Client: The target is a FAS1-like dehydratase domain-containing protein from Pseudomonadota.

Target sequence: MAIDRKFLGFALPPFKVTATPERIARFADAIGERNPLYRAGIAPPTFLKVLEGEDNSSRRILDALGVPLPRVLHAEQQFDYLAPVRVGDELKVERRVADLYDKKGGEMDFIVIETNFTGPSGMLVARSRQIVLVRNAPRSH

Starting antibody Fv, numbered sequentially along each chain: VH: QVQLQQPGAELVKPGASVKLSCKASGYIRSFDDNHWVKQRPGHGLEWIGEIFEIDDEINYNEKIQKKATLTADKSSSTAFMQLSSLTSEDSAVYYCAREDLITDEEVWGAGTTVTVSS VL: DILLTQSPAILSVSPGERVSFSCRASQSIGKNLHWYQQRTNGSPRLLIKYASELASGIPSRFSGSGSGTDFTLSINSVESEDIANYYCQQDFVSPPTFGSGTKLEIK

The two are predicted to dock like this:
Amino acid sequence: MAIDRKFLGFALPPFKVTATPERIARFADAIGERNPLYRAGIAPPTFLKVLEGEDNSSRRILDALGVPLPRVLHAEQQFDYLAPVRVGDELKVERRVADLYDKKGGEMDFIVIETNFTGPSGMLVARSRQIVLVRNAPRSH
Amino acid sequence: QVQLQQPGAELVKPGASVKLSCKASGYIRSFDDNHWVKQRPGHGLEWIGEIFEIDDEINYNEKIQKKATLTADKSSSTAFMQLSSLTSEDSAVYYCAREDLITDEEVWGAGTTVTVSS
Amino acid sequence: DILLTQSPAILSVSPGERVSFSCRASQSIGKNLHWYQQRTNGSPRLLIKYASELASGIPSRFSGSGSGTDFTLSINSVESEDIANYYCQQDFVSPPTFGSGTKLEIK
């Protein structure tokens, strides 16, 4: 594995984001969503991807791990919603490297990034899990 | 639930080439890795090579004489292996296998029996 | 190449007995050792991945253990459907290699 295992558990400093009406409306327009519930009260299901990426946080994680973007092949992403994200919600965002592993003798590295979204009450509102694949050169044996 | 379909048999003459197919059906993932494996009668299993769906990268077994050329047609979900300059030592069952790199699930075809006879 | 040595070449046991298959690697491969079953006229079937992880759909009577160079596949109560050849395989060092196999026979 080209990524150093010491980065298991690496975390960015927590940061805050706000699901403002403007941000939700802009996102809904960008994806063609017309459901008035999403504009009036509740963020669309994938809006959390915008919030977790605030301040280039995904890039900052990859930079810290020494992963150049041209080597990134794919990212898979899941969201678990424990409560709705409502218009005006301020969320605390915590992002960490939850797992690091390789396959094919180190030719392929896998980075699992977990993101927790916590509301003002301290309750977990949502969680995201992202898997990033990184192509390395085949290892000499 | 991926399934792999391979032709059952191919009869070929020494010196000829044959192109073996492996057609995937069911729920196909972009993360899949396609493998080819040879088994001669009374012998074990020998890895030939792989082609990755995600970036079309191909790895061949560098420790054996190169006989195989791997290709894939994503529109038909079919992987191919062409075997060239066939001899009697190439008479074997050739399996394809498909590995999901995220879940580690793995599916094998039933194999194609290639018989090289004069 | 990493050589995988399987022993014995043939195991002959009665139904309901526990059986163990041995695989030894010529160098350390960590846990990058996988086990396959191949019945007569069948294709290989993944049983165990990464030394000890049971593959989807495989009965719990199968288990695997080991790391480094010494690995074991076990069947805790052999059934007649378990008559097959069993192969270990490594993918830590290119090229991936298979062991020579162990044939399981039922008395």

Consultant: Every structure and binding outcome here is predicted rather than measured.

Client: I mark heavy and light chain residues H: and L:, leaving the target's unprefixed. In CDR-H3, H:L101 makes a backbone hydrogen bond to K103, and H:D104 a salt bridge to it. Does H:L101W with H:D104W reduce affinity?

Consultant: Yes, predicted affinity falls sharply, so the starting design remains our reference. The variant cannot be placed reliably on the target. Lost charge pairing or excess bulk could be responsible.

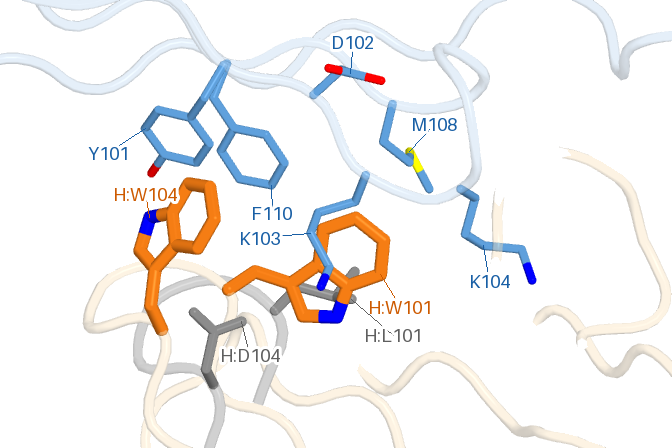
H:L101W and H:D104W near target K103, K104, M108 and F110, with old side chains gray, new ones orange and target residues blue. In every panel, a dashed line is a polar contact in that particular model; the text counts only contacts that most of the models share.

Client: Next, H:L101Y alters that K103 partner, and L:S94G a CDR-L3 residue without steady contact. True or false: this variant would outperform the reference.

Consultant: False, it is predicted to underperform. The tyrosine keeps the backbone bond and meets M108, F110 and L133, while the glycine grazes R139, S140 and H141. However, H:H35 loses its hydrogen bond to K104, which may offset the added packing.

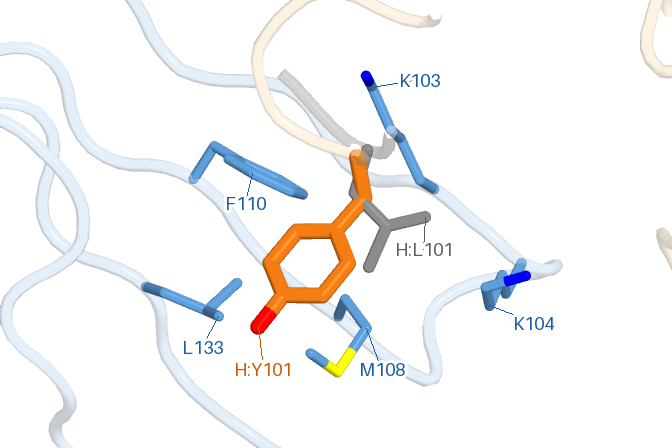
H:L101Y with target K103, M108, F110 and L133.

Client: H:F52 in CDR-H2 rests against K104 and M108, while L:F92 brushes G105. Would H:F52L with L:F92L be worth keeping?

Consultant: Not especially; predicted binding barely changes. H:L52 touches only K104, and L:L92 still brushes G105. Hydrogen bonds to K104 and E107 disappear, but H:L101 reaches M108, perhaps compensating for the missing ring.

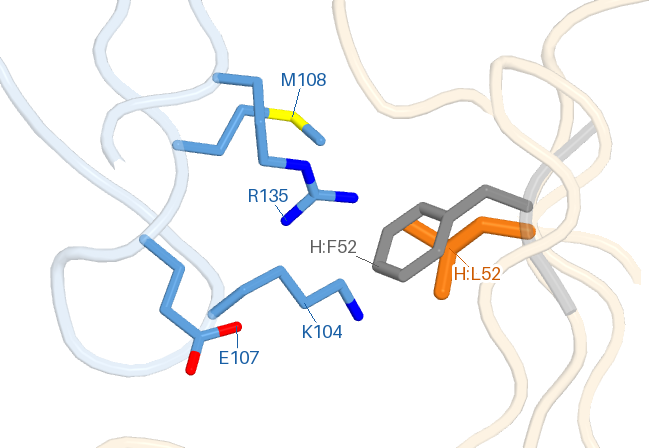
H:F52L with target K104, E107, M108 and R135.

Client: Describe the change in affinity from H:F52W, at that K104 and M108 contact, with H:L101T beside K103.

Consultant: Predicted affinity falls. Tryptophan adds contact with R135 and threonine keeps the backbone bond, but H:E50 loses its salt bridge to K104. The larger ring may disturb that pairing, though its effect is not isolated.

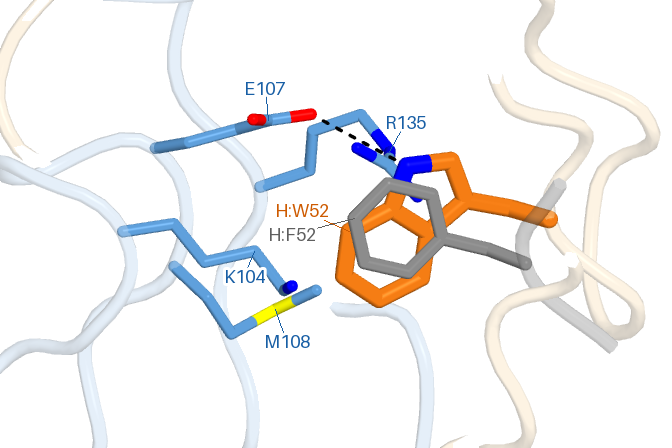
H:F52W with target K104, M108 and R135.

Client: H:F31 in CDR-H1 lies against H74 and E76, while H:D56 has no stable partner. Does H:F31Y with H:D56G reduce affinity?

Consultant: No, predicted affinity increases, and this becomes the reference. Tyrosine keeps both contacts and glycine makes none, while the salt bridge from H:R29 to E76 and the L:V93 contact with H141 vanish. These contacts don't explain the gain. A hydroxyl may suit the polar neighbors, or glycine may relax CDR-H2.

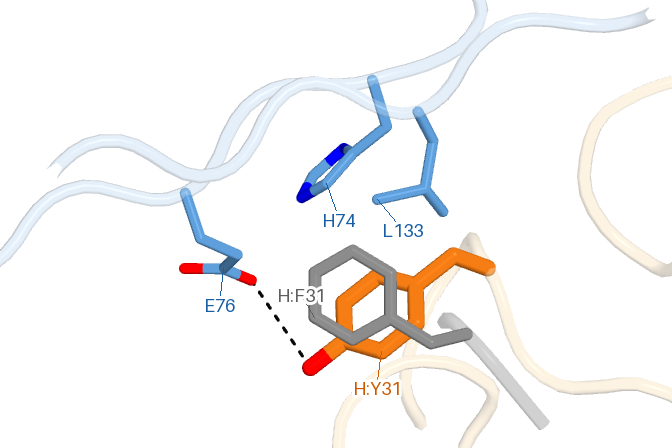
H:F31Y with target H74, E76 and L133.

Client: H:E57 leans on R135, and L:F92 grazes G105. True or false: H:E57V with L:F92Y would outperform the new reference.

Consultant: True, it is predicted to bind better, so both substitutions carry forward. Valine still meets R135, while the tyrosine has no steady contact. The glutamate was not forming a salt bridge, so removing its charge near acidic E107 may help, though either substitution could deserve the credit.

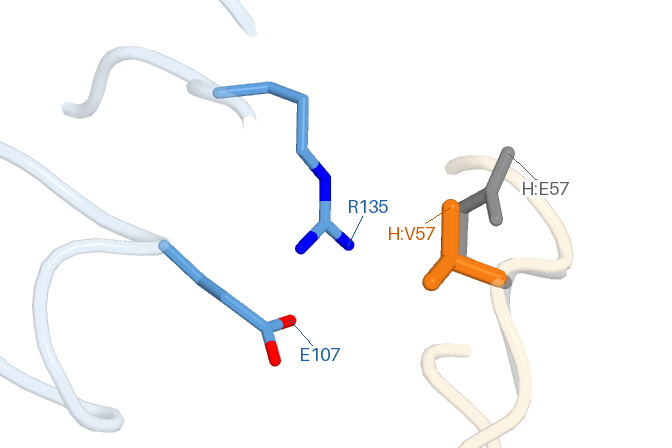
H:E57V with target E107 and R135.

Client: H:E50 forms a salt bridge with K104, and H:N59 a hydrogen bond with E107. Would H:E50Y with H:N59E be worth keeping?

Consultant: No, predicted binding declines steeply. Tyrosine touches K104 and hydrogen-bonds to R135, but cannot replace the charge, and the new glutamate probably repels E107. H:F52 also shifts from K104 to L73, and H:I102 loses a backbone bond to K103.

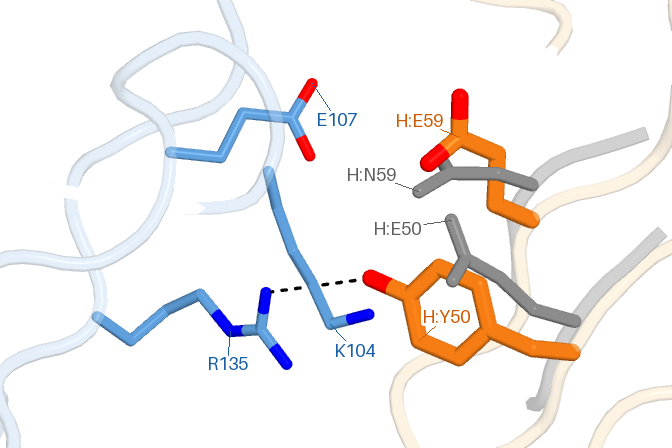
H:E50Y and H:N59E with target K104, E107 and R135.

Client: Neither L:S94 nor L:P96 touches the target consistently. Describe the change in affinity from L:S94T with L:P96Y.

Consultant: Predicted affinity holds steady, and the reference stands. Threonine stays clear and tyrosine only skims K104. H:H35 bonds to K104 and L:Y50 meets K103, but H:E50 approaches the like charge of E107, so these effects may cancel.

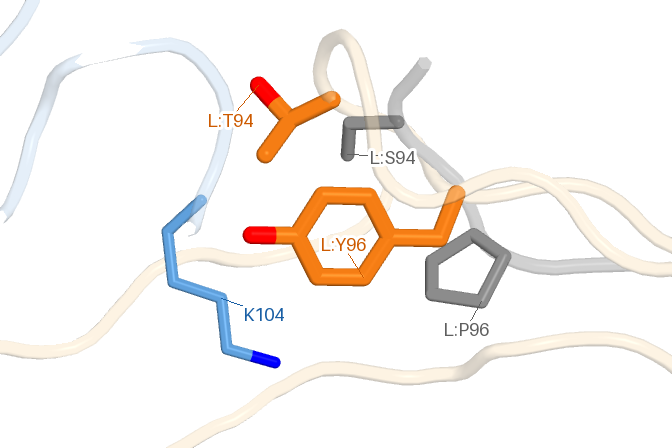
L:S94T and L:P96Y with target K104.

Client: H:S30 just reaches H74, and L:S94 has no regular partner. Does H:S30T with L:S94T reduce affinity?

Consultant: No, predicted affinity seems steady. H:T30 has no lasting contact and L:T94 merely brushes H141. Both positions look too peripheral for an added methyl group to matter.

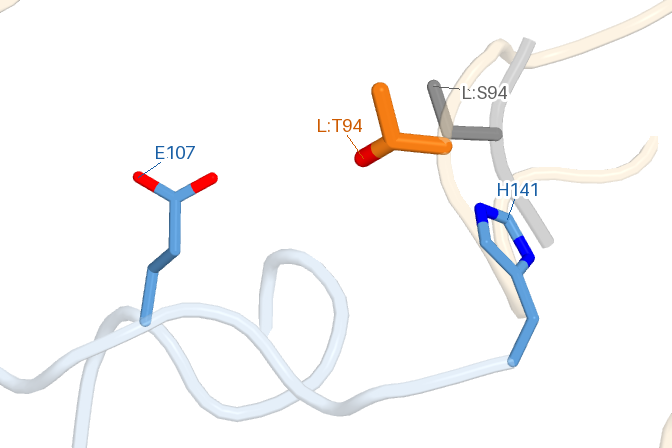
L:S94T with target E107 and H141.

Client: H:I54 sits against L73, and H:N59 hydrogen-bonds to E107. True or false: H:I54F with H:N59R would outperform the reference.

Consultant: False, it is expected to underperform. Phenylalanine keeps the L73 contact, but H:D55 loses its own. Arginine lies against E107 with neither a hydrogen bond nor a salt bridge. Opposite charges apparently need the right geometry too, though the bulkier ring may share the blame.

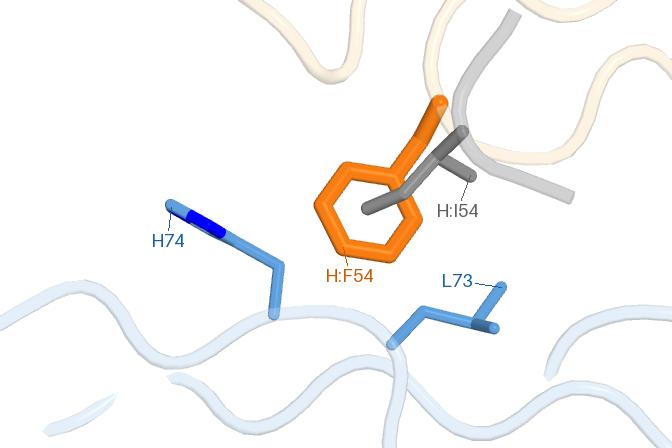
H:I54F with target L73 and H74.

Client: H:D33 makes a salt bridge to K104, and H:F52 contacts K104 and M108. Would H:D33Y with H:F52I be worth keeping?

Consultant: Not especially; modelled binding hardly moves. Tyrosine takes over the packing against K104 and M108, while isoleucine only skims M108 and R135. H:E50 switches its salt bridge from K104 to R139, and L:D91 pairs with K104 instead. That exchange of partners probably cushions the losses.

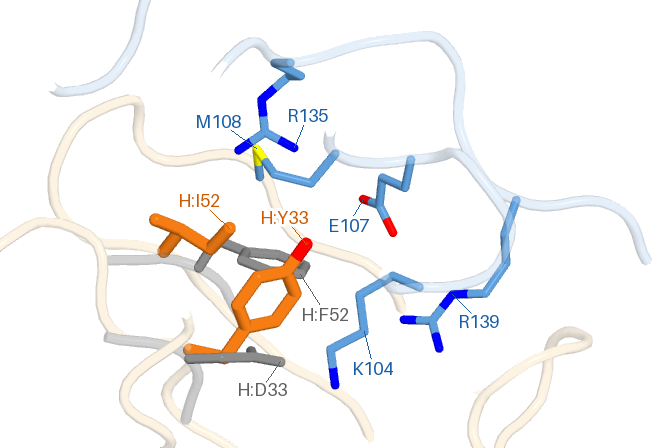
H:D33Y and H:F52I with target K104, M108, R135 and R139.

Client: Describe the change in affinity from H:F52Y with H:D104Q, replacing the ring beside K104 and M108 and the acid paired with K103.

Consultant: Predicted affinity falls sharply. Tyrosine leaves K104 and rests on M108 and R135. Glutamine touches K103 without a salt bridge, and both H:L101 and H:I102 lose their backbone bonds to it. The aspartate may anchor CDR-H3, since both variants replacing it fare very poorly, though neither changes it alone.

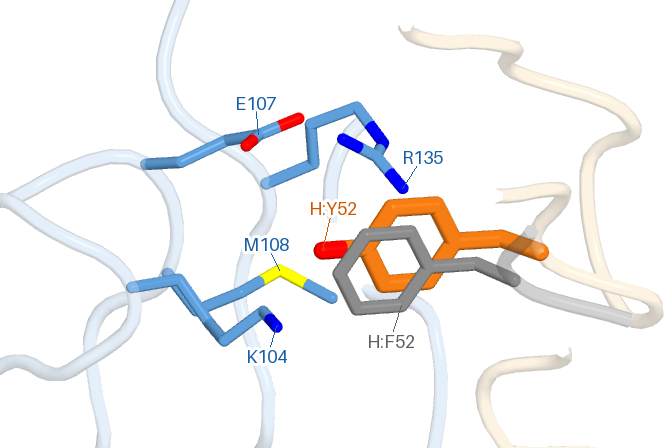
H:F52Y with target K104, M108 and R135.

Client: H:L101 bonds to K103 through its backbone, and L:Y50 in CDR-L2 lightly touches the same lysine. Does H:L101V with L:Y50E reduce affinity?

Consultant: No, computed affinity seems steady. Valine preserves the bond and meets M108 and F110, while the glutamate finds no stable partner. A modest aliphatic side chain appears sufficient at H:101.

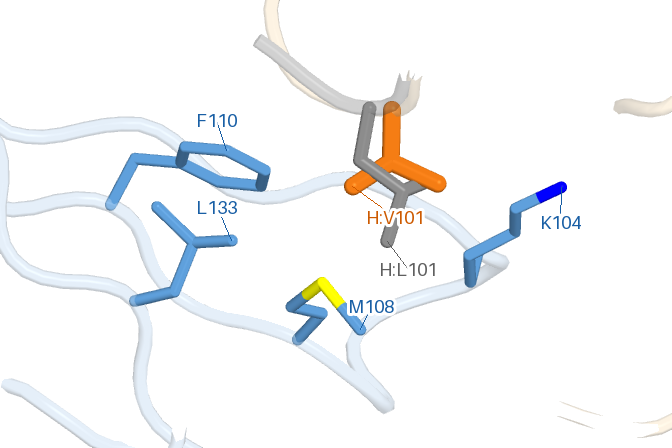
H:L101V with target M108, F110 and L133.

Client: In the reference, H:Y31 lies against H74 and L133, and L:Y50 grazes K103. True or false: H:Y31N with L:Y50M would outperform it.

Consultant: False, it is predicted to underperform. Asparagine retains H74 but loses L133, and methionine makes no steady contact. H:R29 regains its salt bridge to E76, yet H:I102 loses its backbone bond to K103. Losing the H:31 ring is the likelier cause, since the previous variant tolerates replacing L:Y50.

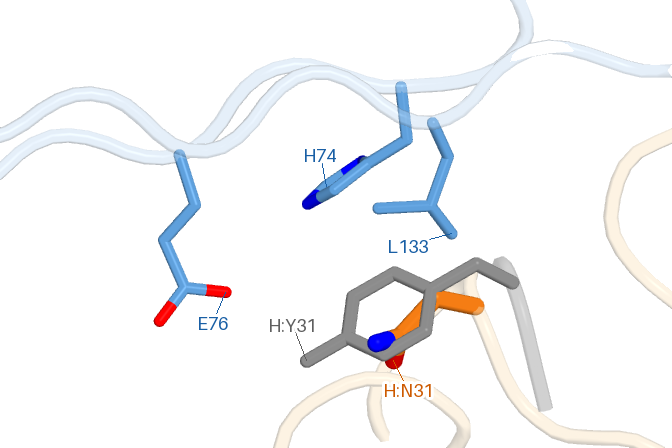
H:Y31N with target H74, E76 and L133.

Client: Which design is best overall?

Consultant: The reference carrying H:F31Y, H:D56G, H:E57V and L:F92Y. It is predicted to bind better than the start, with moderate confidence in its interface.

Final sequence: VH: QVQLQQPGAELVKPGASVKLSCKASGYIRSYDDNHWVKQRPGHGLEWIGEIFEIDGVINYNEKIQKKATLTADKSSSTAFMQLSSLTSEDSAVYYCAREDLITDEEVWGAGTTVTVSS VL: DILLTQSPAILSVSPGERVSFSCRASQSIGKNLHWYQQRTNGSPRLLIKYASELASGIPSRFSGSGSGTDFTLSINSVESEDIANYYCQQDYVSPPTFGSGTKLEIK

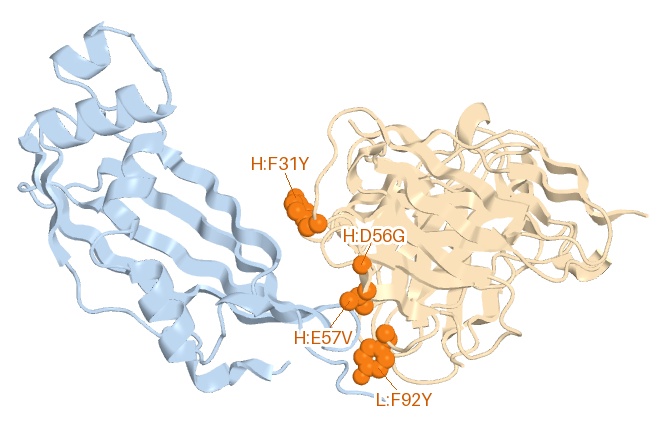
The final complex, with the target pale blue, the binder pale orange and side chains that differ from the start as orange spheres.

Client: What does this target want from a binder?

Consultant: The predictions favor a heavy-chain interface built around two target lysines. K104 takes acids at H:33, H:50 and H:99, with some room to swap partners. K103 takes aspartate at H:104 and backbone bonds from H:101 and H:102. Nearby, H:D55 pairs with R135 and H:N59 hydrogen-bonds to E107.

For packing, they favor an aromatic at H:31 against H74 and L133, phenylalanine or a branched aliphatic at H:52 near M108, isoleucine at H:54 against L73, and leucine or valine at H:101. The best design also has glycine at H:56, valine at H:57 and tyrosine at L:92, though the light chain contributes little contact.

Although substitutions come in pairs and individual blame is uncertain, the predictions argue against removing the H:50 or H:104 acid, placing a charge at H:59, or enlarging H:52, H:54 or H:101. Extra contacts appear to count for little when they cost the bonds to the two lysines.